Interviewer: What is the target, and where is the site?

Designer: It is the nitrogen fixation protein NifU from Acetobacter. The site spans helices and adjoining loops, mixing hydrophobic and charged residues. All structures and binding outcomes here are predictions, with no affinity measurements behind them.

Interviewer: The target sequence is MTHTGDVAALYDELIVGRSRQPQFNGHLENPQATGEGRNPLCGDKTRVEIGVEEYHISAVRHVTRGCAICLAAADLMAERVTGLKKAEALTVAQKFSAMLVGDESHSSSGTEETELGILTIFSPLQSHRARIRCAELPWVALKEALSHVDI

The starting minibinder is QRFYSARMRRLLREALEIAERGDDDDALFYYLDELLREAGPDEAFGRIYAAFLRNGNYEAMARMLREALNQ

Computed backbone of the complex, before any changes:
């Protein structure tokens, strides 16, 4: 039998599932750029590689060591930004950060929930402030990688 | 019934103690992450992790962890 709580629990369990079986882990054969994020306080680390084609991100891969939140965030980030232009990916990054700190009213969460897509599953981190850094670390790496490409 | 290693049982006891105090979110996540790594594909710990992430209910966490210890 399905209840509202059951749907929400399945939604939350997606984070654990992606942390155990990431779909975008690994390396690109010929990456156009790379970036890293490190958290020296807890030891979380992610390295992001991107491919670029005709002014859009054509591929993203990551190698991530860290908590389940960091692993899932890296993998879902890679899924969400593949196919986007650089500016679009940076906009998603900004809206993701705003969601985590609870500043969605100014960024408009209505129509812009489409821009975040699956990334909205991280919204419960608003209640776990010490763990927000885990979800943001992959975006640090992506922004560094994007800073090295002119798209 | 699952047979837990000595390390798993120690991690479960540490997590339970923290959940029963109900005052250290970051420490609880640390031990839940260690349990996820040690247990591998055991879905019970995935459900425990996700439930805590979603609503932070320490009493429910303590109950789930006690059940895991008593199996």
């Amino acid at each position: 039998m399905t209840h509202t709580g059951d749907v929400a629990a399945l939604y939350d369990e997606l984070i654990v599932g992606r942390s155990r079986q990431p779909q975008f882990n690994g390396h690109l054969e010929n990456p156009q750029a790379t970036g890293e994020g490190r958290n020296p306080l807890c030891g979380d680390k992610t390295r992001v590689e991107i491919g670029v084609e005709e002014y859009h991100i054509s591929a993203v891969r990551h190698v991530t060591r860290g908590c389940a939140i960091c692993l899932a965030a890296a993998d879902l980030m890679a899924e969400r930004v593949t196919g986007l232009k650089k500016a679009e990916a940076l906009t998603v990054a900004q809206k993701f950060s705003a969601m985590l700190v609870g500043d969605e009213s100014h960024s408009s969460s209505g129509t812009e929930e489409t821009e975040l897509g699956i990334l909205t599953i991280f919204s419960p981190l608003q209640s776990h402030r010490a763990r927000i850094r885990c979800a943001e670390l992959p975006w640090v790496a992506l922004k560094e990688a994007l800073s090295h490409v002119d798209i | 019934q699952r047979f837990y290693s000595a390390r798993m049982r120690r991690l479960l006891r540490e997590a339970l103690e923290i959940a029963e105090r109900g005052d250290d979110d970051d420490a609880l996540f640390y031990y839940l992450d260690e349990l996820l790594r040690e247990a591998g594909p055991d879905e019970a710990f995935g459900r425990i992790y996700a439930a805590f992430l979603r609503n932070g209910n320490y009493e429910a966490m303590a109950r789930m962890l006690r059940e895991a210890l008593n199996q």

The first step substitutes P to E at binder position 41 and L to F at 53. What happens?

Designer: P41, in a loop, grazes target R20. L53, in helix 3, rests against target P124 and L125, with a backbone hydrogen bond to H128. The pair is predicted to improve binding and becomes the working design. F53 keeps those contacts and adds target Y11, I15, I69 and F122, while E41 only brushes target R20 and Q21. The larger ring probably fills a hydrophobic pocket better, though neither substitution is tested alone.

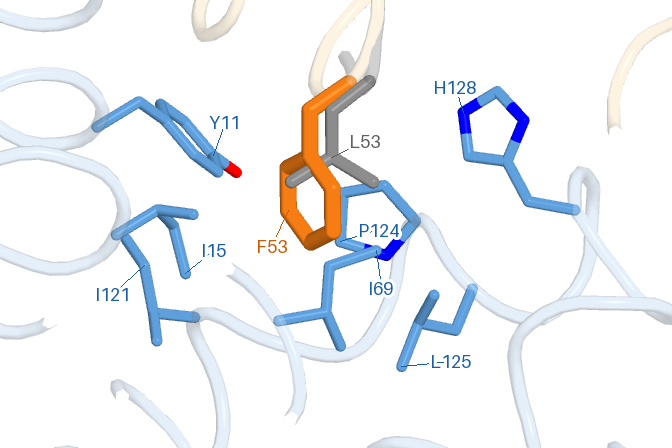
L to F at position 53, old side chain gray and new orange, with target Y11, I15, I69, P124 and L125 in blue. The close-ups each come from a single predicted structure, whose polar contacts are dashed; some don't hold up in repeat predictions, and the text doesn't count them.

Interviewer: What about F to N at 29 and G to N at 56?

Designer: F29, in helix 2, lies against target I69, H128 and R131; loop residue G56 skims target H128. The step is computed to be strongly unfavorable, with no reliable binding pose. Losing the ring's packing surface may be responsible.

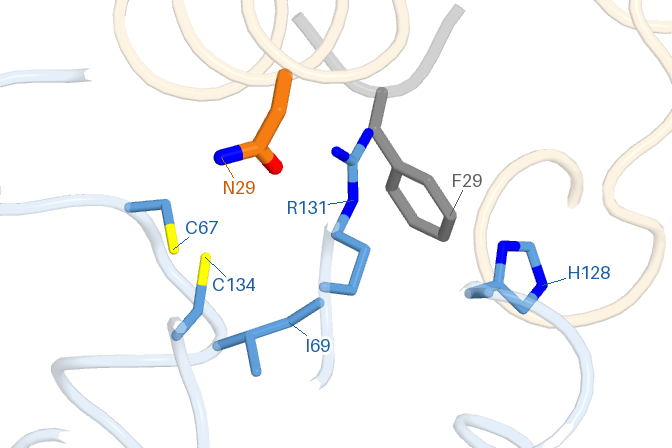
F to N at position 29, near target I69, H128 and R131.

Interviewer: And Y to H at 30 with G to P at 40?

Designer: Y30, in helix 2, grazes target R131, and the loop backbone at G40 hydrogen-bonds to target R20. Predicted binding is essentially unchanged, so the working design stays. Both contacts persist, plausibly because neither depends much on the side chain.

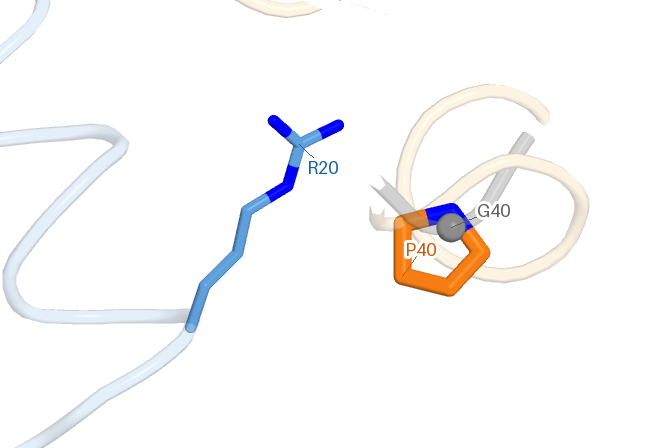
G to P at position 40, beside target R20.

Interviewer: How about D to S at 42 and A to S at 51?

Designer: Loop residue D42 hardly reaches target R20, and A51, in helix 3, has no stable contact. This comes out ahead in the prediction, and both substitutions join the working design. The S42 backbone hydrogen-bonds to target R20, binder D26 gains a salt bridge to target R133, and S51 stays off the interface. The loop may settle better, but the credit cannot be divided.

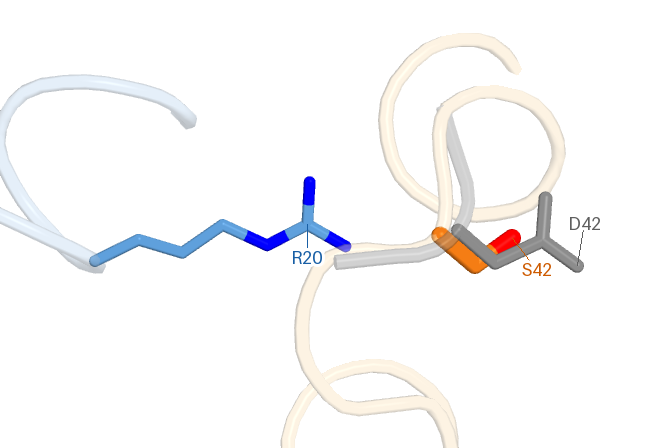
D to S at position 42, beside target R20.

Interviewer: What follows from M to A at 8 and F to Y at 52?

Designer: Binder M8, in helix 1, has no lasting target contact. F52, in helix 3, meets target H128 through packing and a backbone hydrogen bond. The predicted effect is strongly negative, leaving no dependable pose. Alanine might hollow out the binder's core, or the added hydroxyl might fit poorly.

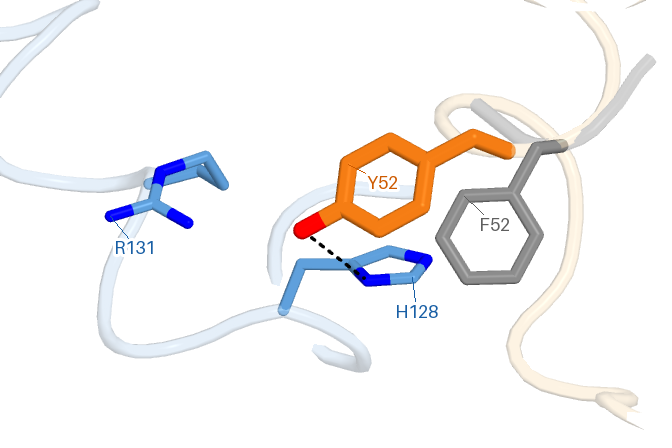
F to Y at position 52, near target H128 and R131.

Interviewer: And A to R at 6 with N to T at 55?

Designer: These sit in helices 1 and 3, and neither engages the target. Expected affinity is about the same, and neither is kept. The new side chains also find no partner, which probably explains it.

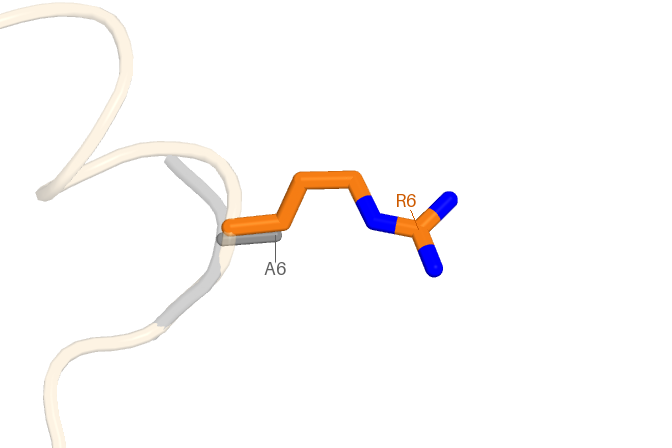
A to R at position 6, with no target residue nearby.

Interviewer: What about F to Y at 29 and Y to H at 49?

Designer: F29 contacts target I69, H128 and R131, while Y49, in helix 3, covers target I15, V16 and A68. The pair is predicted to impair binding severely, and its placement is uncertain. Both substitutions add polarity, which may suit these packing surfaces poorly.

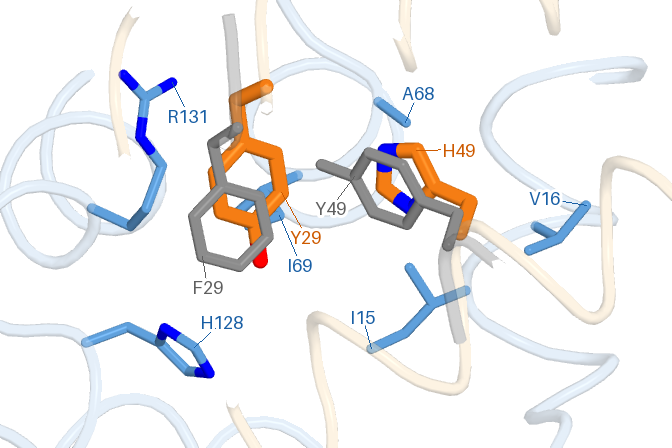
F to Y at 29 and Y to H at 49, with target I15, V16, A68, I69, H128 and R131.

Interviewer: Suppose F to Y at 29 comes with F to M at 53?

Designer: F29 has those same partners, and F53 occupies the pocket around target I15, F122 and L125. This falls far behind in the prediction, without a trustworthy pose. Flexible methionine may fill the pocket less well, but Y29 is also a suspect.

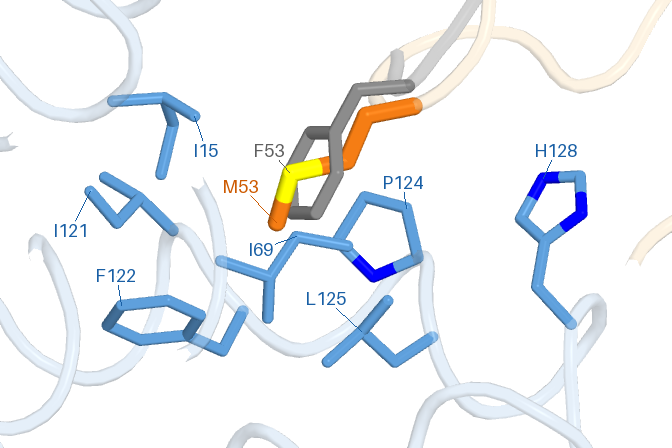
F to M at position 53, among target I15, I69, F122 and L125.

Interviewer: And F to T at 29 with A to F at 50?

Designer: F29 leans on target I69, H128 and R131; A50, in helix 3, sits against target Y11 and D12. The step is expected to reduce affinity sharply, and no clear pose emerges. Threonine could leave a gap, while phenylalanine could crowd a snug spot.

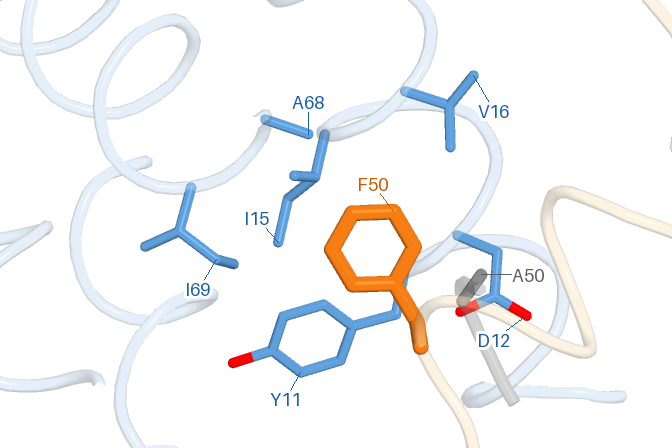
A to F at position 50, near target Y11, D12, I15 and V16.

Interviewer: What about D to R at 25 and D to W at 26?

Designer: Both are in helix 2. D25 touches and hydrogen-bonds to target H128; D26 contacts target A130 and forms salt bridges with R131 and R133. The change is computed to be highly unfavorable, with no credible pose. Removing two acids and adding a positive charge near target arginines probably spoils the charge match.

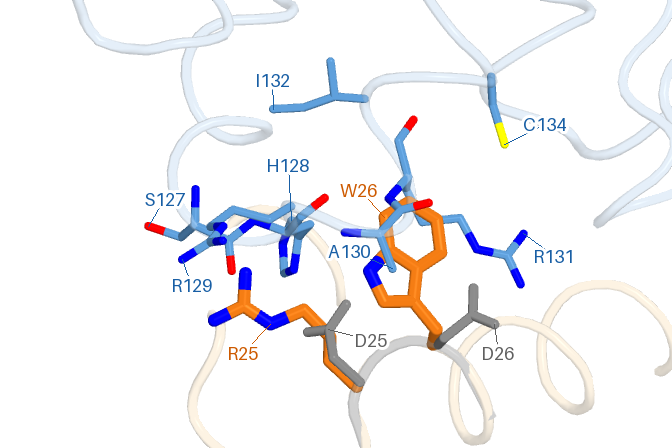
D to R at 25 and D to W at 26, overlaid on the earlier pose near target H128, A130 and R131.

Interviewer: How do R to T at 37 and Y to R at 49 fare?

Designer: R37, in helix 2, hydrogen-bonds to the backbone of target G66, and Y49 covers target I15, V16 and A68. The predicted effect is large and negative, and the pose is unresolved. Placing a charge on that hydrophobic patch is a plausible cause.

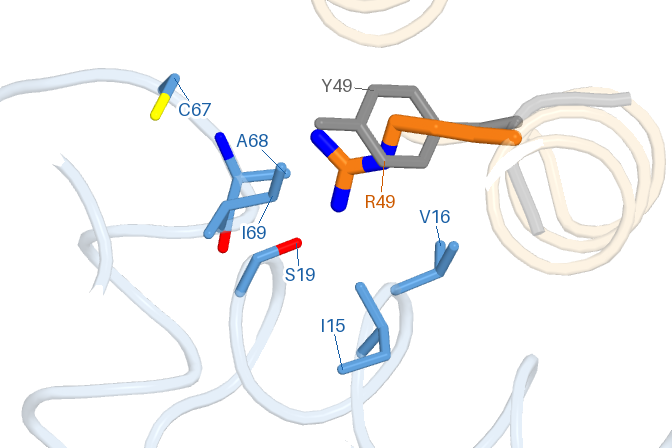
Y to R at position 49, overlaid on the earlier pose near target I15, V16 and A68.

Interviewer: And F to Y at 53 with G to K at 56?

Designer: F53 fills the hydrophobic pocket, and G56 skims target H128. The prediction comes out about level, so the working design stands. Y53 hydrogen-bonds to the target backbone at I121, and K56 does so at target S127. However, Y53 loses target Y11 and F122, and binder F29 loses target I69, so gains and losses may cancel.

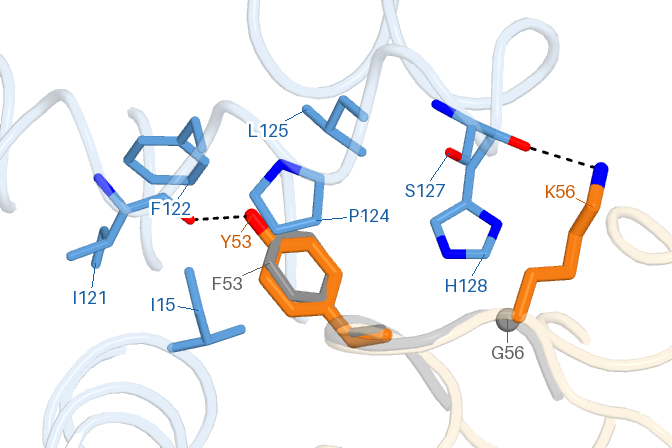
F to Y at 53 and G to K at 56, with target I121, P124, L125, S127 and H128.

Interviewer: What about R to E at 37 and F to M at 52?

Designer: R37 bonds to target G66, and F52 holds target H128. This is expected to reduce affinity greatly. E37 has no stable partner, and M52 only grazes target H128, without the backbone hydrogen bond. The ring may be needed to seat that histidine, though the charge reversal could also contribute.

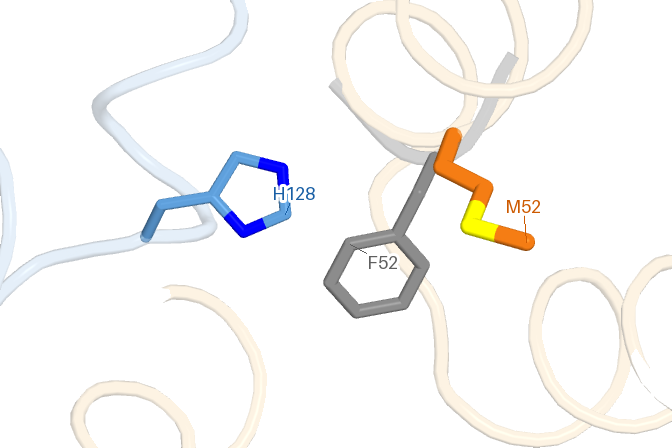
F to M at position 52, beside target H128.

Interviewer: And D to S at 25 with R to L at 37?

Designer: The original residues hydrogen-bond to target H128 and G66, respectively. The computed effect is roughly neutral, and the pair is not adopted. Both bonds disappear, suggesting they are dispensable. That points toward positions 26, 49 and 52 in the earlier pairings, although the replacements at 25 and 37 differed there.

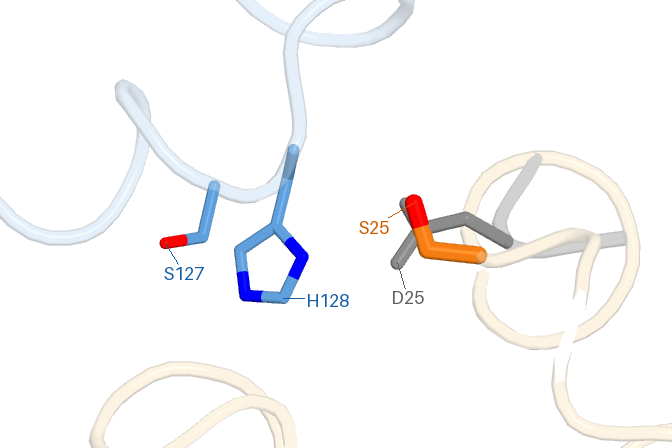
D to S at position 25, near target S127 and H128.

Interviewer: What happens with F to Y at 29 and G to Y at 56?

Designer: F29 rests on target I69, H128 and R131, while G56 brushes that histidine. The variant comes out far behind in the prediction. Y29 keeps its packing and hydrogen-bonds to target H128, and Y56 bonds to the backbone of target S127. Binder D25 loses target H128, and D26 loses target R133, but similar losses were tolerated before, so the contacts do not explain this result.

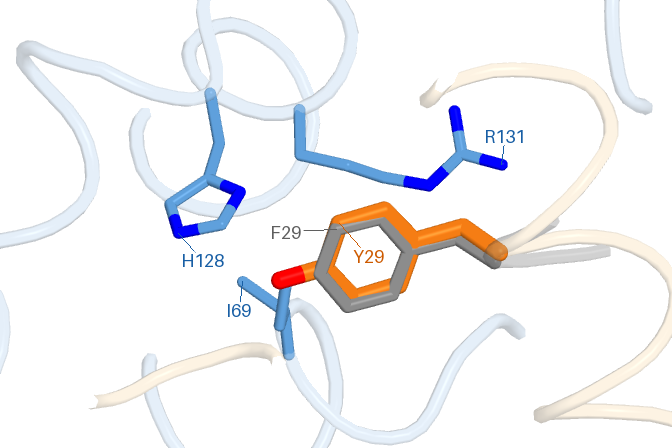
F to Y at position 29, with target I69, H128 and R131.

Interviewer: How about G to P at 40 and R to K at 54?

Designer: The G40 backbone bonds to target R20, and R54, in helix 3, lies against target V7 and Y11. Predicted binding hardly moves, and neither is retained. P40 keeps the bond, while K54 trades the old packing for a salt bridge with target D12, perhaps an even exchange.

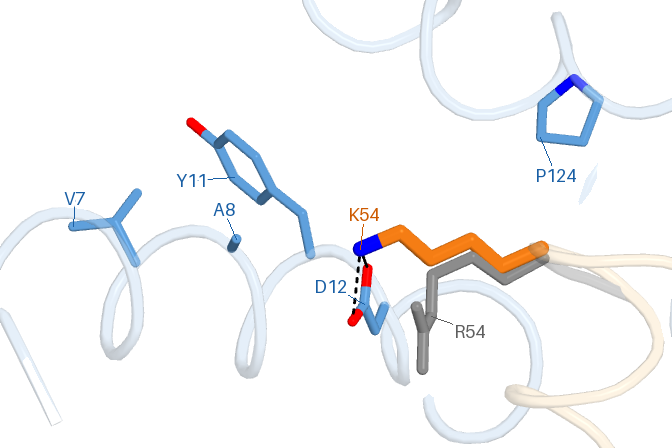
R to K at position 54, near target V7, Y11 and D12.

Interviewer: And F to L at 52 with F to V at 53?

Designer: F52 lies against target H128, and F53 fills the neighboring pocket. The step is predicted to impair binding heavily, leaving no convincing pose. Smaller aliphatic side chains probably cannot cover what the rings did.

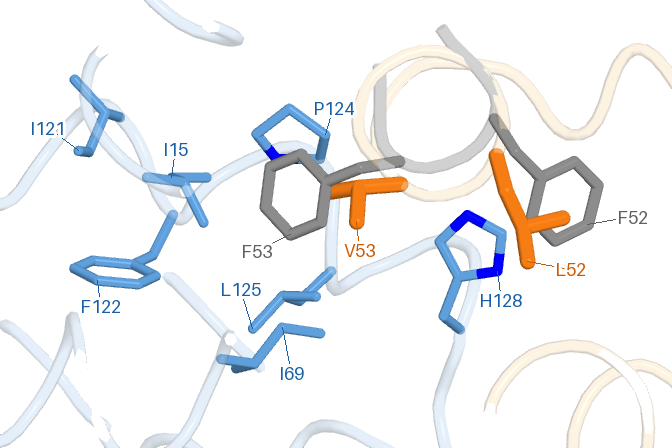
F to L at 52 and F to V at 53, with target I15, I69, F122, L125 and H128.

Interviewer: Which design is best overall?

Designer: The working design from the fourth step, carrying E41, S42, S51 and F53. It comes out far ahead of the start in the prediction, with a confidently modelled interface where E41 also hydrogen-bonds to target Q21.

Its sequence is QRFYSARMRRLLREALEIAERGDDDDALFYYLDELLREAGESEAFGRIYASFFRNGNYEAMARMLREALNQ

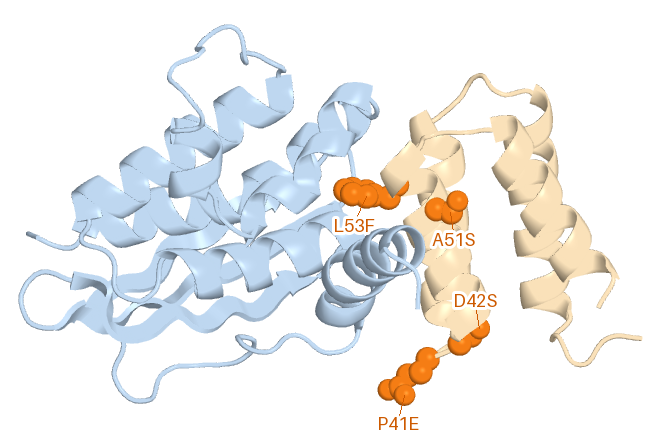
The final complex, target pale blue and binder pale orange, with substituted side chains as orange spheres.

Interviewer: What does this target want from a binder?

Designer: The predictions favor an aromatic center: F53 in the hydrophobic pocket, where tyrosine also seems tolerated, F29 and F52 against target H128, and Y49 over target I15, V16 and A68. Around it, they favor acidic D26 and D33 facing target R131, though D33 is never varied, and a loop backbone that reaches target R20. Binder positions 25, 37, 40 and 54 accept some change.

Because substitutions come in pairs, individual assignments remain inferences. Still, the predictions favor keeping those rings over smaller or charged replacements, and avoiding tyrosine at 29 or 52, bulk at 50, and loss of the acid at 26.